The target was a DUF2132 domain-containing protein from Pseudomonadota: MQADEPTATPHTLLAMPDSSAPAQRPQQARNPLHGLTLEAIVTQLADFYGWDDLGQRIPVRCFTHEPSVGSSLKFLRKTPWAREKVESLYLFMLRDQKRQDF

The starting binder was an antibody Fv: VH: EVQLVESGGGLVQPGGSLRLSCAASGFTFEDYKMNWVRQAPGKGLEWVGEIRDEAHGGTTHYAESVKGRFTISRDDSKNSLYLQMNSLKTEDTAVYYCARDPIVGFSRSSDDYGMDPWGQGTTVTVSS VL: DIVMTQTPLSLSVTPGQPASISCKSSQSLDEDDAYLQFNWVLQKPGQSPQRLIYELSARASGVPDRFSGSGSGTDFTLKISRVEAEDVGVYYCMQHHSGRTFGQGTKLEIK

The two are predicted to dock like this:
């Protein structure tokens, strides 16, 4: 009597061909910004979008006038609303990279 | 289409409590900072508070007039924003709006700028 | 907090004529690109508020080009070049540079 499927054998009687191997990935961070420096965020945004496109999306002067990572960090560290926009755009960029539909 | 619908308003006595809800649809709710704004009868708009997205720690900020009495929360799995109102006063009588905010500020789309959309509002009356 | 003060609080305009609404902030919005967090909101009769102008001068989707926003320092202006009947409502300035505060509103009526 296969009521003893408590451990191993009986799961095969569900007729599953293979356990689908969805990688049981480690729990993803709930805060994808966790552990990222502002410098890394700005660098990746500038690499992905370029300064021209970045400045059209977030028209702060550190992106539109002689942009650099250094000048951007100086401004963003003292300007919370701008930092929030930059961080939000970074999260959007990460979703675009995953889906590649955008 | 982006929509916000508030509910839970009603009549309550001073010192009472009420919980407002805001149901969101048509956008990725978990990515956005959300706001509550109120409008007392015949008066202008007053910001009540905000809650950031979980990627920014879900932190809240409040207007001084409600600090310590009101609590904003969200449930991203239900696309829902909440306002818990305690120790209500007659001056809390207002229409309460939820509004999406530019934490997700993508300048290539005007839908991501400003407080837009706003819900249709739910009325709270605090009266003896 | 930054206090936003609108003038006039009420405005009655003949159709086809221009209108101008002033908003003064209690501190300058020049530093740190703070003017990019200056907005105008319209509440039409019986409706929820809606976005009108953002980033000082950018028109929200569907807003006609007869609306324009401008300003610097502490002084900001919304202009309507030719007022139409559908423009009636209450106009609020709002800033989101430091906290979030609205002006008192300016009620626009047709004469």
């Amino acid at each position: 009597m296969q009521a003893d499927e408590p451990t191993a054998t009986p799961h095969t009687l569900l007729a599953m061909p293979d356990s689908s191997a969805p990688a049981q990935r480690p729990q993803q961070a709930r805060n994808p910004l966790h552990g990222l420096t502002l410098e890394a965020i700005v660098t990746q945004l500038a690499d992905f979008y370029g300064w021209d496109d970045l400045g059209q999306r977030i028209p702060v002067r550190c992106f539109t006038h002689e942009p650099s990572v250094g000048s951007s960090l100086k401004f963003l560290r003292k300007t919370p609303w701008a930092r929030e926009k930059v961080e939000s755009l970074y999260l959007f960029m990460l979703r675009d990279q995953k889906r590649q539909d955008f | 289409e982006v929509q916000l619908v508030e509910s839970g308003g009603g009549l309550v006595q001073p010192g009472g409590s009420l919980r407002l809800s805001c149901a969101a649809s048509g956008f990725t709710f978990e990515d956005y900072k959300m706001n509550w704004v109120r409008q007392a009868p015949g008066k202008g708009l007053e910001w009540v508070g905000e809650i950031r997205d979980e990627a920014h720690g879900g932190t809240t900020h409040y207007a001084e007039s409600v600090k310590g009495r009101f609590t904003i929360s969200r449930d991203d799995s239900k696309n829902s924003l909440y306002l818990q109102m305690n120790s209500l006063k007659t001056e809390d009588t207002a229409v309460y709006y939820c509004a999406r905010d530019p934490i997700v500020g993508f300048s290539r789309s005007s839908d991501d700028y400003g407080m837009d959309p706003w819900g249709q509002g739910t009325t709270v009356t605090v009266s003896s | 907090d930054i206090v936003m003060t609108q003038t006039p609080l009420s405005l009655s305009v003949t159709p086809g004529q221009p209108a101008s609404i002033s908003c003064k902030s209690s501190q300058s919005l020049d530093e740190d690109d703070a003017y990019l967090q200056f907005n105008w909101v319209l509440q039409k009769p019986g409706q929820s508020p809606q976005r009108l102008i953002y980033e000082l001068s950018a028109r929200a989707s569907g807003v006609p080009d007869r609306f324009s926003g401008s300003g610097s320092g502490t002084d900001f202006t919304l202009k309507i070049s030719r007022v139409e009947a559908e423009d009636v409502g209450v106009y609020y300035c709002m800033q989101h540079h430091s906290g979030r505060t609205f002006g008192q509103g300016t009620k626009l009526e047709i004469k």

Binder residues are marked HC (heavy chain) or LC (light chain) and numbered sequentially along each chain. Unmarked residues belong to the target. All structures and effects on binding described here were computed, with no experimental measurement.

The site was largely helical. The HC loops met the stretch from Glu84 to Arg95 and a loop around Pro32, while the LC loops gathered around Trp81, Lys78 and the segment from Pro59 to Arg61.

## Round 1: HC I103P and Y113H

In CDR-H3, HC Ile103 only grazed Lys85, while HC Tyr113 hydrogen-bonded to the backbone of Arg57. Changing them to proline and histidine was predicted to be neutral, and the starting design was kept. Neither new residue held a contact, but the binder shifted and HC Val104 settled against Ile58 and Leu89, perhaps offsetting the losses.

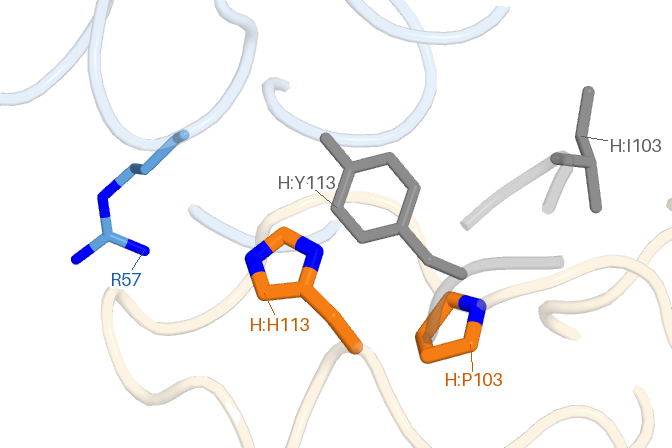
HC Y113H and I103P with Arg57, the old binder overlaid on the new pose (old side chains gray, new ones orange, target residues blue). The close-ups each come from a single predicted structure, whose polar contacts are dashed; the description keeps to bonds found in a majority of the models.

## Round 2: LC H97V

LC His97 in CDR-L3 formed a hydrogen bond to Trp81. Valine was favored by the calculation and carried forward. It only brushed Trp81, so the contacts do not explain the gain, although a smaller side chain may have allowed the accompanying shift in pose.

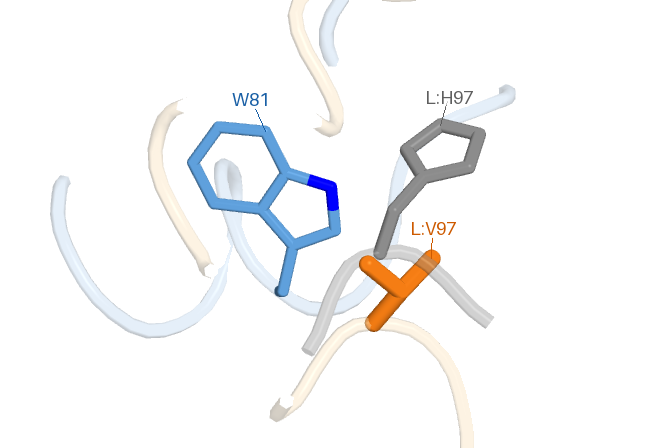
LC H97V beside Trp81.

## Round 3: HC H56L and LC S98T

HC His56 in CDR-H2 lay against Leu33 and Glu87 and hydrogen-bonded to the latter, whereas LC Ser98 had no stable contact. The double mutant scored above the best design so far and replaced it.

In a shifted pose, HC Leu56 gave up the hydrogen bond but reached Leu91 as well, while LC Thr98 stayed unengaged. Leucine plausibly suited the nonpolar surface of Leu33 and Leu91, though neither mutation was tested alone.

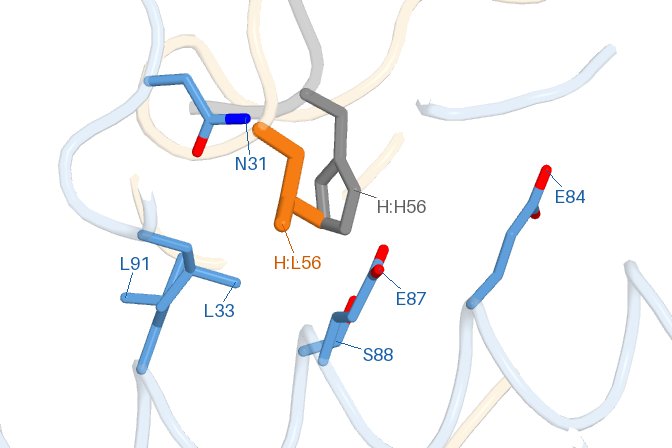
HC H56L among Leu33, Glu87, Leu91 and their neighbors.

## Round 4: HC G57P

Proline replaced HC Gly57, which had no lasting contact with the target. The calculation showed no preference, so glycine stayed. HC Pro57 rested on Pro32, but HC Ala55 lost its packing there and HC Leu56 left Leu33, suggesting an even trade.

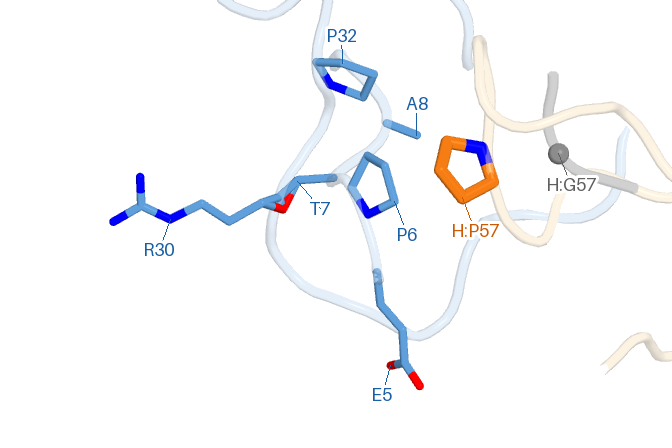
HC G57P with Arg30, Pro32 and target residues Glu5 to Ala8.

## Round 5: HC D53Q, HC I103F and LC H96G

HC Asp53 lightly touched Ser88 and Leu91, HC Ile103 now sat against Ser88, and LC His96 skimmed Trp81. Together, the mutations were predicted to be beneficial, and all three were carried forward.

HC Gln53 hydrogen-bonded to Ser88 and packed against Leu91, HC Phe103 met Phe92, and LC Gly96 remained marginal at Trp81. The longer, uncharged glutamine may have suited this partly nonpolar helix face better than aspartate, but this round alone could not apportion the credit.

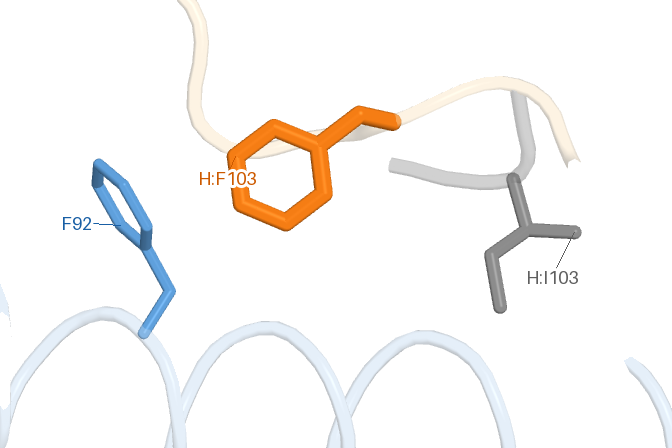
HC I103F with Phe92, the old binder overlaid on the new pose.

## Round 6: LC D33T

LC Asp33 in CDR-L1 made a salt bridge with Arg61, hydrogen-bonded to its backbone and nestled among Arg61, Phe75 and Trp81. The threonine variant was predicted to bind worse and was set aside. LC Thr33 retained only the packing against Arg61, probably because a neutral, branched side chain could reproduce neither the charge nor the geometry of the carboxylate.

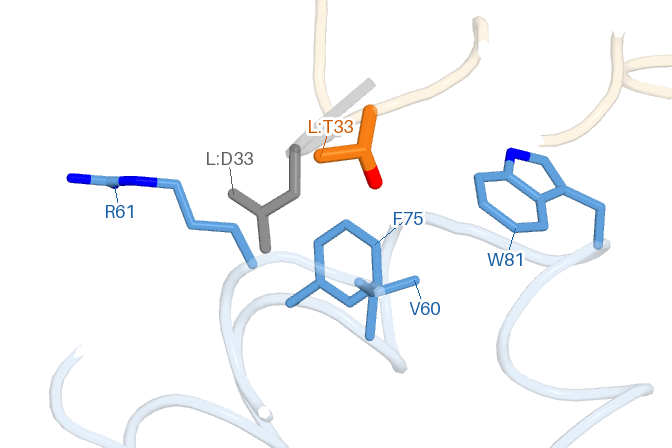
LC D33T with Val60, Arg61, Phe75 and Trp81.

## Round 7: HC Q53Y

Tyrosine took the place of HC Gln53, the partner of Ser88 and Leu91. The calculation disfavored it, and glutamine was retained. HC Tyr53 still hydrogen-bonded to Ser88, but leaned on Glu84 and Ser88 instead of Leu91, and the pose moved. The hydrogen bond alone was apparently insufficient, and the ring may have been too bulky to fit as glutamine did.

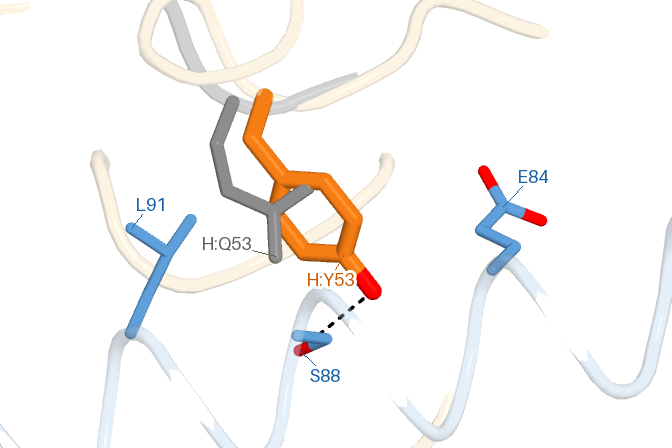
HC Q53Y with Glu84, Ser88 and Leu91.

## Round 8: HC S109F and LC D33G

HC Ser109 had no regular partner, while LC Asp33 engaged Arg61, Phe75 and Trp81. This pair of mutations was expected to hurt and was dropped. HC Phe109 found no partner either, and LC Gly33 kept only a glancing contact with Trp81. Given round 6, removal of the aspartate was the likelier cause.

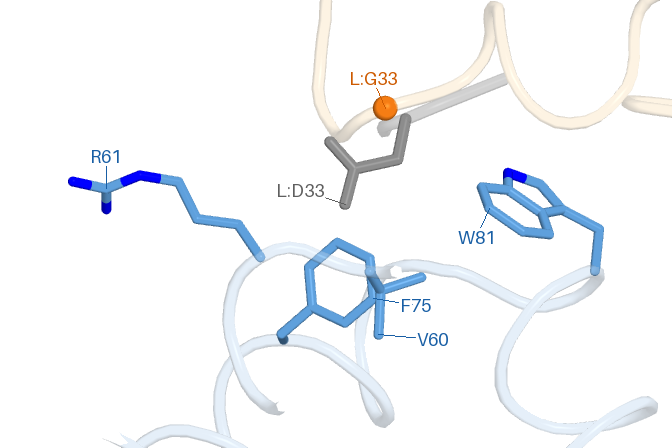
LC D33G with Val60, Arg61, Phe75 and Trp81.

## Round 9: HC F103I

HC Phe103, which lay against Phe92, was returned to isoleucine. The variant scored level with the best design so far, and phenylalanine stayed. HC Ile103 merely grazed Lys85, so the aromatic contact seemed dispensable. By inference, the gain in round 5 owed more to HC D53Q, LC H96G or both.

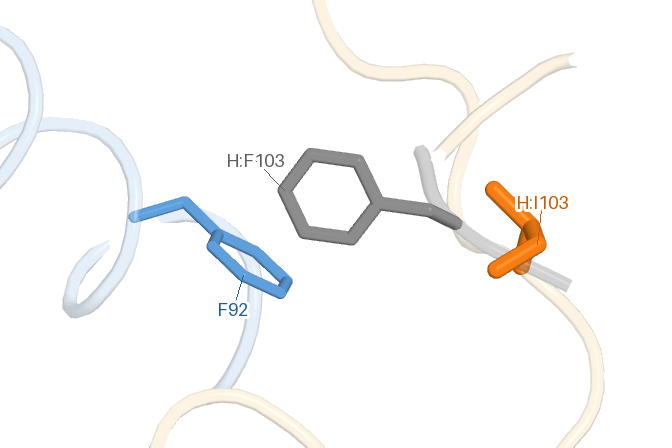
HC F103I with Phe92.

## Round 10: HC Q53I and LC Q37P

Two glutamines were replaced: HC Gln53, at Ser88 and Leu91, and LC Gln37, against Trp81. The result was predicted to be strongly deleterious and was discarded.

The pose shifted, and HC Ile53 lost the hydrogen bond and scarcely reached Leu91, while LC Pro37 still contacted Trp81. The missing polar group, a proline constraint on CDR-L1, or both could have been responsible.

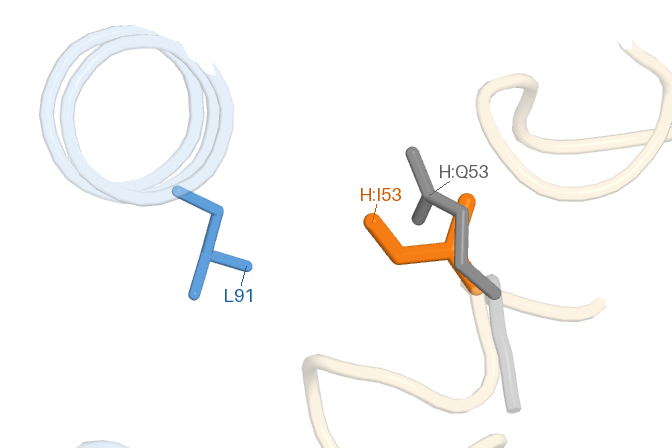
HC Q53I with Leu91, the old binder overlaid on the new pose.

## Round 11: HC R108T, LC D32Y and LC L36F

HC Arg108 brushed Gln56, LC Asp32 formed a salt bridge with Lys78, and LC Leu36 fitted against Pro59, Val60 and Trp81. The triple mutant scored far below the best design so far and was not kept.

HC Thr108 made no stable contact. LC Tyr32 exchanged the salt bridge for packing against Phe75, Lys78 and Thr79, and LC Phe36 held only Pro59. Lost charge pairing and a poorer nonpolar fit were plausible causes, though they could not be separated.

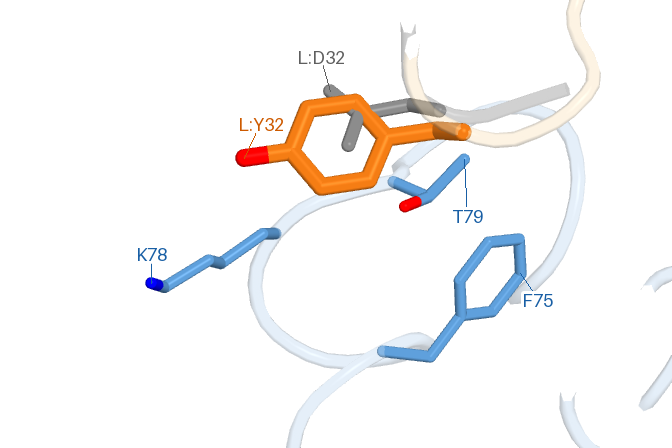
LC D32Y with Phe75, Lys78 and Thr79.

## Round 12: HC S110N

HC Ser110 in CDR-H3 had no persistent contact. Asparagine was predicted to be neutral and was not adopted. It too left the target alone, as would be expected of a position outside the interface.

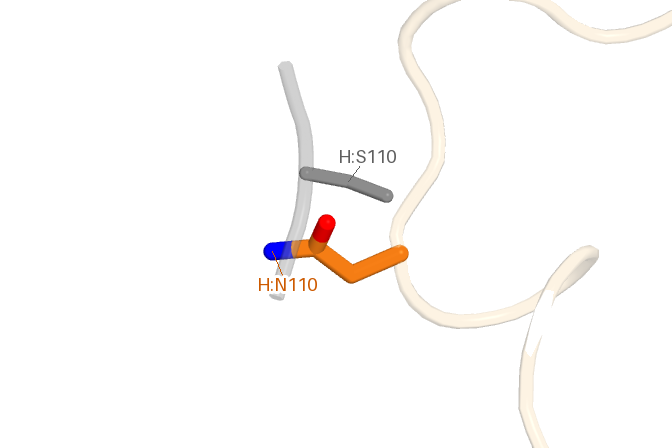
HC S110N, the old binder overlaid on the new pose, with no target residue near enough to draw.

## Round 13: HC G105M, HC S110L and LC L36I

The backbone of HC Gly105 hydrogen-bonded to Arg57, HC Ser110 was free, and LC Leu36 contacted Pro59, Val60 and Trp81. The combination was disfavored by the calculation and left behind.

The binder shifted, with HC Met105 only skimming Gln56, Arg57 and Leu89, and neither HC Leu110 nor LC Ile36 holding a contact. The LC salt bridges to Lys78 and Arg61 also disappeared. Isoleucine branches closer to the backbone than leucine and may have fitted poorly, although the bulk of methionine could also have moved the binder.

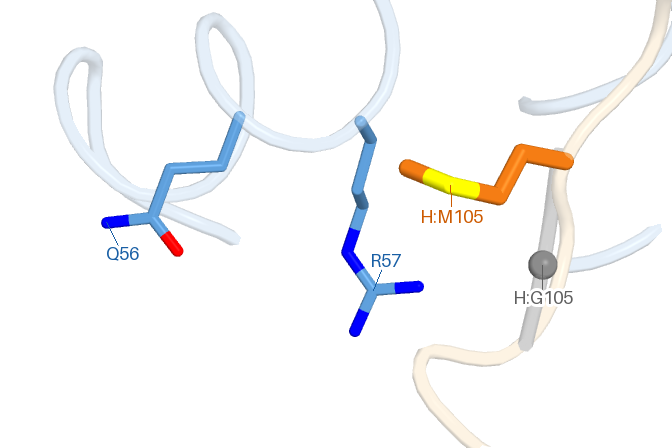
HC G105M with Gln56 and Arg57, the old binder overlaid on the new pose.

## Round 14: HC G105A and S110G

HC Gly105, bonded to Arg57, became alanine, and the unengaged HC Ser110 became glycine. Predicted binding was essentially unchanged, and neither mutation was kept. HC Ala105 lightly touched Arg57 and Leu89, while HC Gly110 stayed clear. The hydrogen bond thus appeared expendable, making its loss an unlikely sole explanation for round 13.

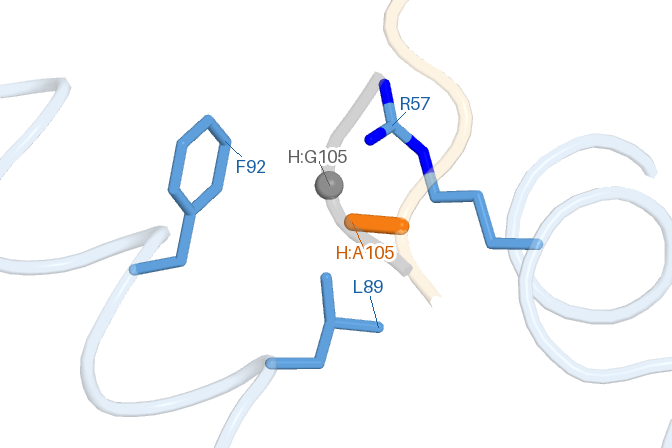
HC G105A with Arg57, Leu89 and Phe92.

## Round 15: HC E30Y

HC Glu30 in CDR-H1 engaged Arg95 through a salt bridge, a backbone hydrogen bond and packing. Tyrosine was expected neither to help nor to hurt, so glutamate remained. HC Tyr30 preserved only the packing. The neighboring HC Asp31 also paired with Arg95 and may have made the lost charge redundant.

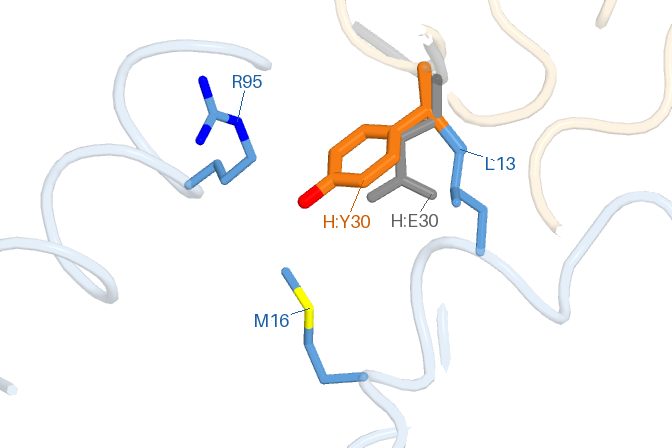
HC E30Y with Leu13, Met16 and Arg95, the old binder overlaid on the new pose.

## Round 16: HC V104I, S110G and D111G

HC Val104 rested against Lys85 and Leu89, while HC Ser110 and HC Asp111 lacked stable contacts. The variant scored about the same as the best design so far and did not replace it. HC Ile104 contacted Ser88 and Leu89, and neither glycine engaged the target, consistent with one nonpolar side chain standing in for another.

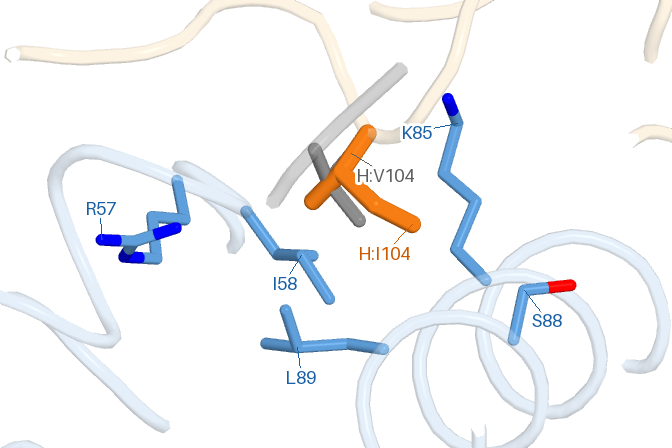
HC V104I with Arg57, Ile58, Lys85, Ser88 and Leu89.

## The resulting design

The best design overall came from round 5 and scored far above the start. It carried HC D53Q, H56L and I103F together with LC H96G, H97V and S98T, and its interface was predicted with confidence.

Its sequence was: VH: EVQLVESGGGLVQPGGSLRLSCAASGFTFEDYKMNWVRQAPGKGLEWVGEIRQEALGGTTHYAESVKGRFTISRDDSKNSLYLQMNSLKTEDTAVYYCARDPFVGFSRSSDDYGMDPWGQGTTVTVSS VL: DIVMTQTPLSLSVTPGQPASISCKSSQSLDEDDAYLQFNWVLQKPGQSPQRLIYELSARASGVPDRFSGSGSGTDFTLKISRVEAEDVGVYYCMQGVTGRTFGQGTKLEIK

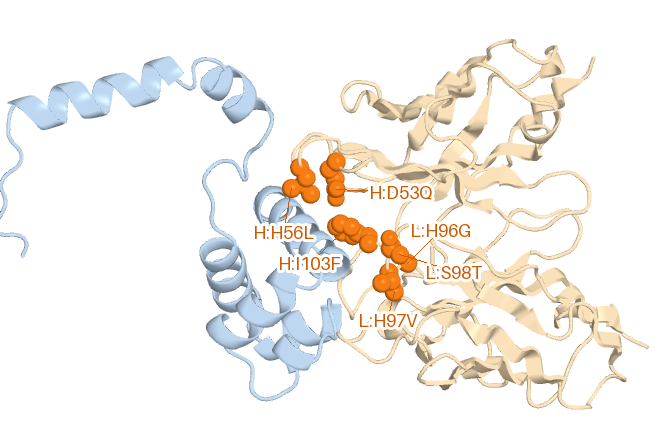
The final complex, with the target pale blue, the binder pale orange and side chains that differ from the start as orange spheres.

On the LC side, the predictions favored aspartate at LC 33, facing Arg61, a preference supported by a single mutation. Combined mutations also pointed to leucine at LC 36 against Pro59, Val60 and Trp81, and less directly to aspartate at LC 32 opposite Lys78. Valine was preferred to histidine at LC 97.

On the HC side, they favored a slender, polar glutamine at HC 53, reaching both Ser88 and Leu91, and probably a nonpolar leucine at HC 56 against Leu33 and Leu91. HC 30, 103, 104 and 110 tolerated change, and HC 105 accepted alanine.

The predictions argued against removing the LC 33 carboxylate or placing tyrosine at HC 53. Isoleucine at HC 53, methionine at HC 105, tyrosine at LC 32, proline at LC 37 and either replacement of LC Leu36 appeared only in disfavored combinations, and so warranted caution without being individually to blame.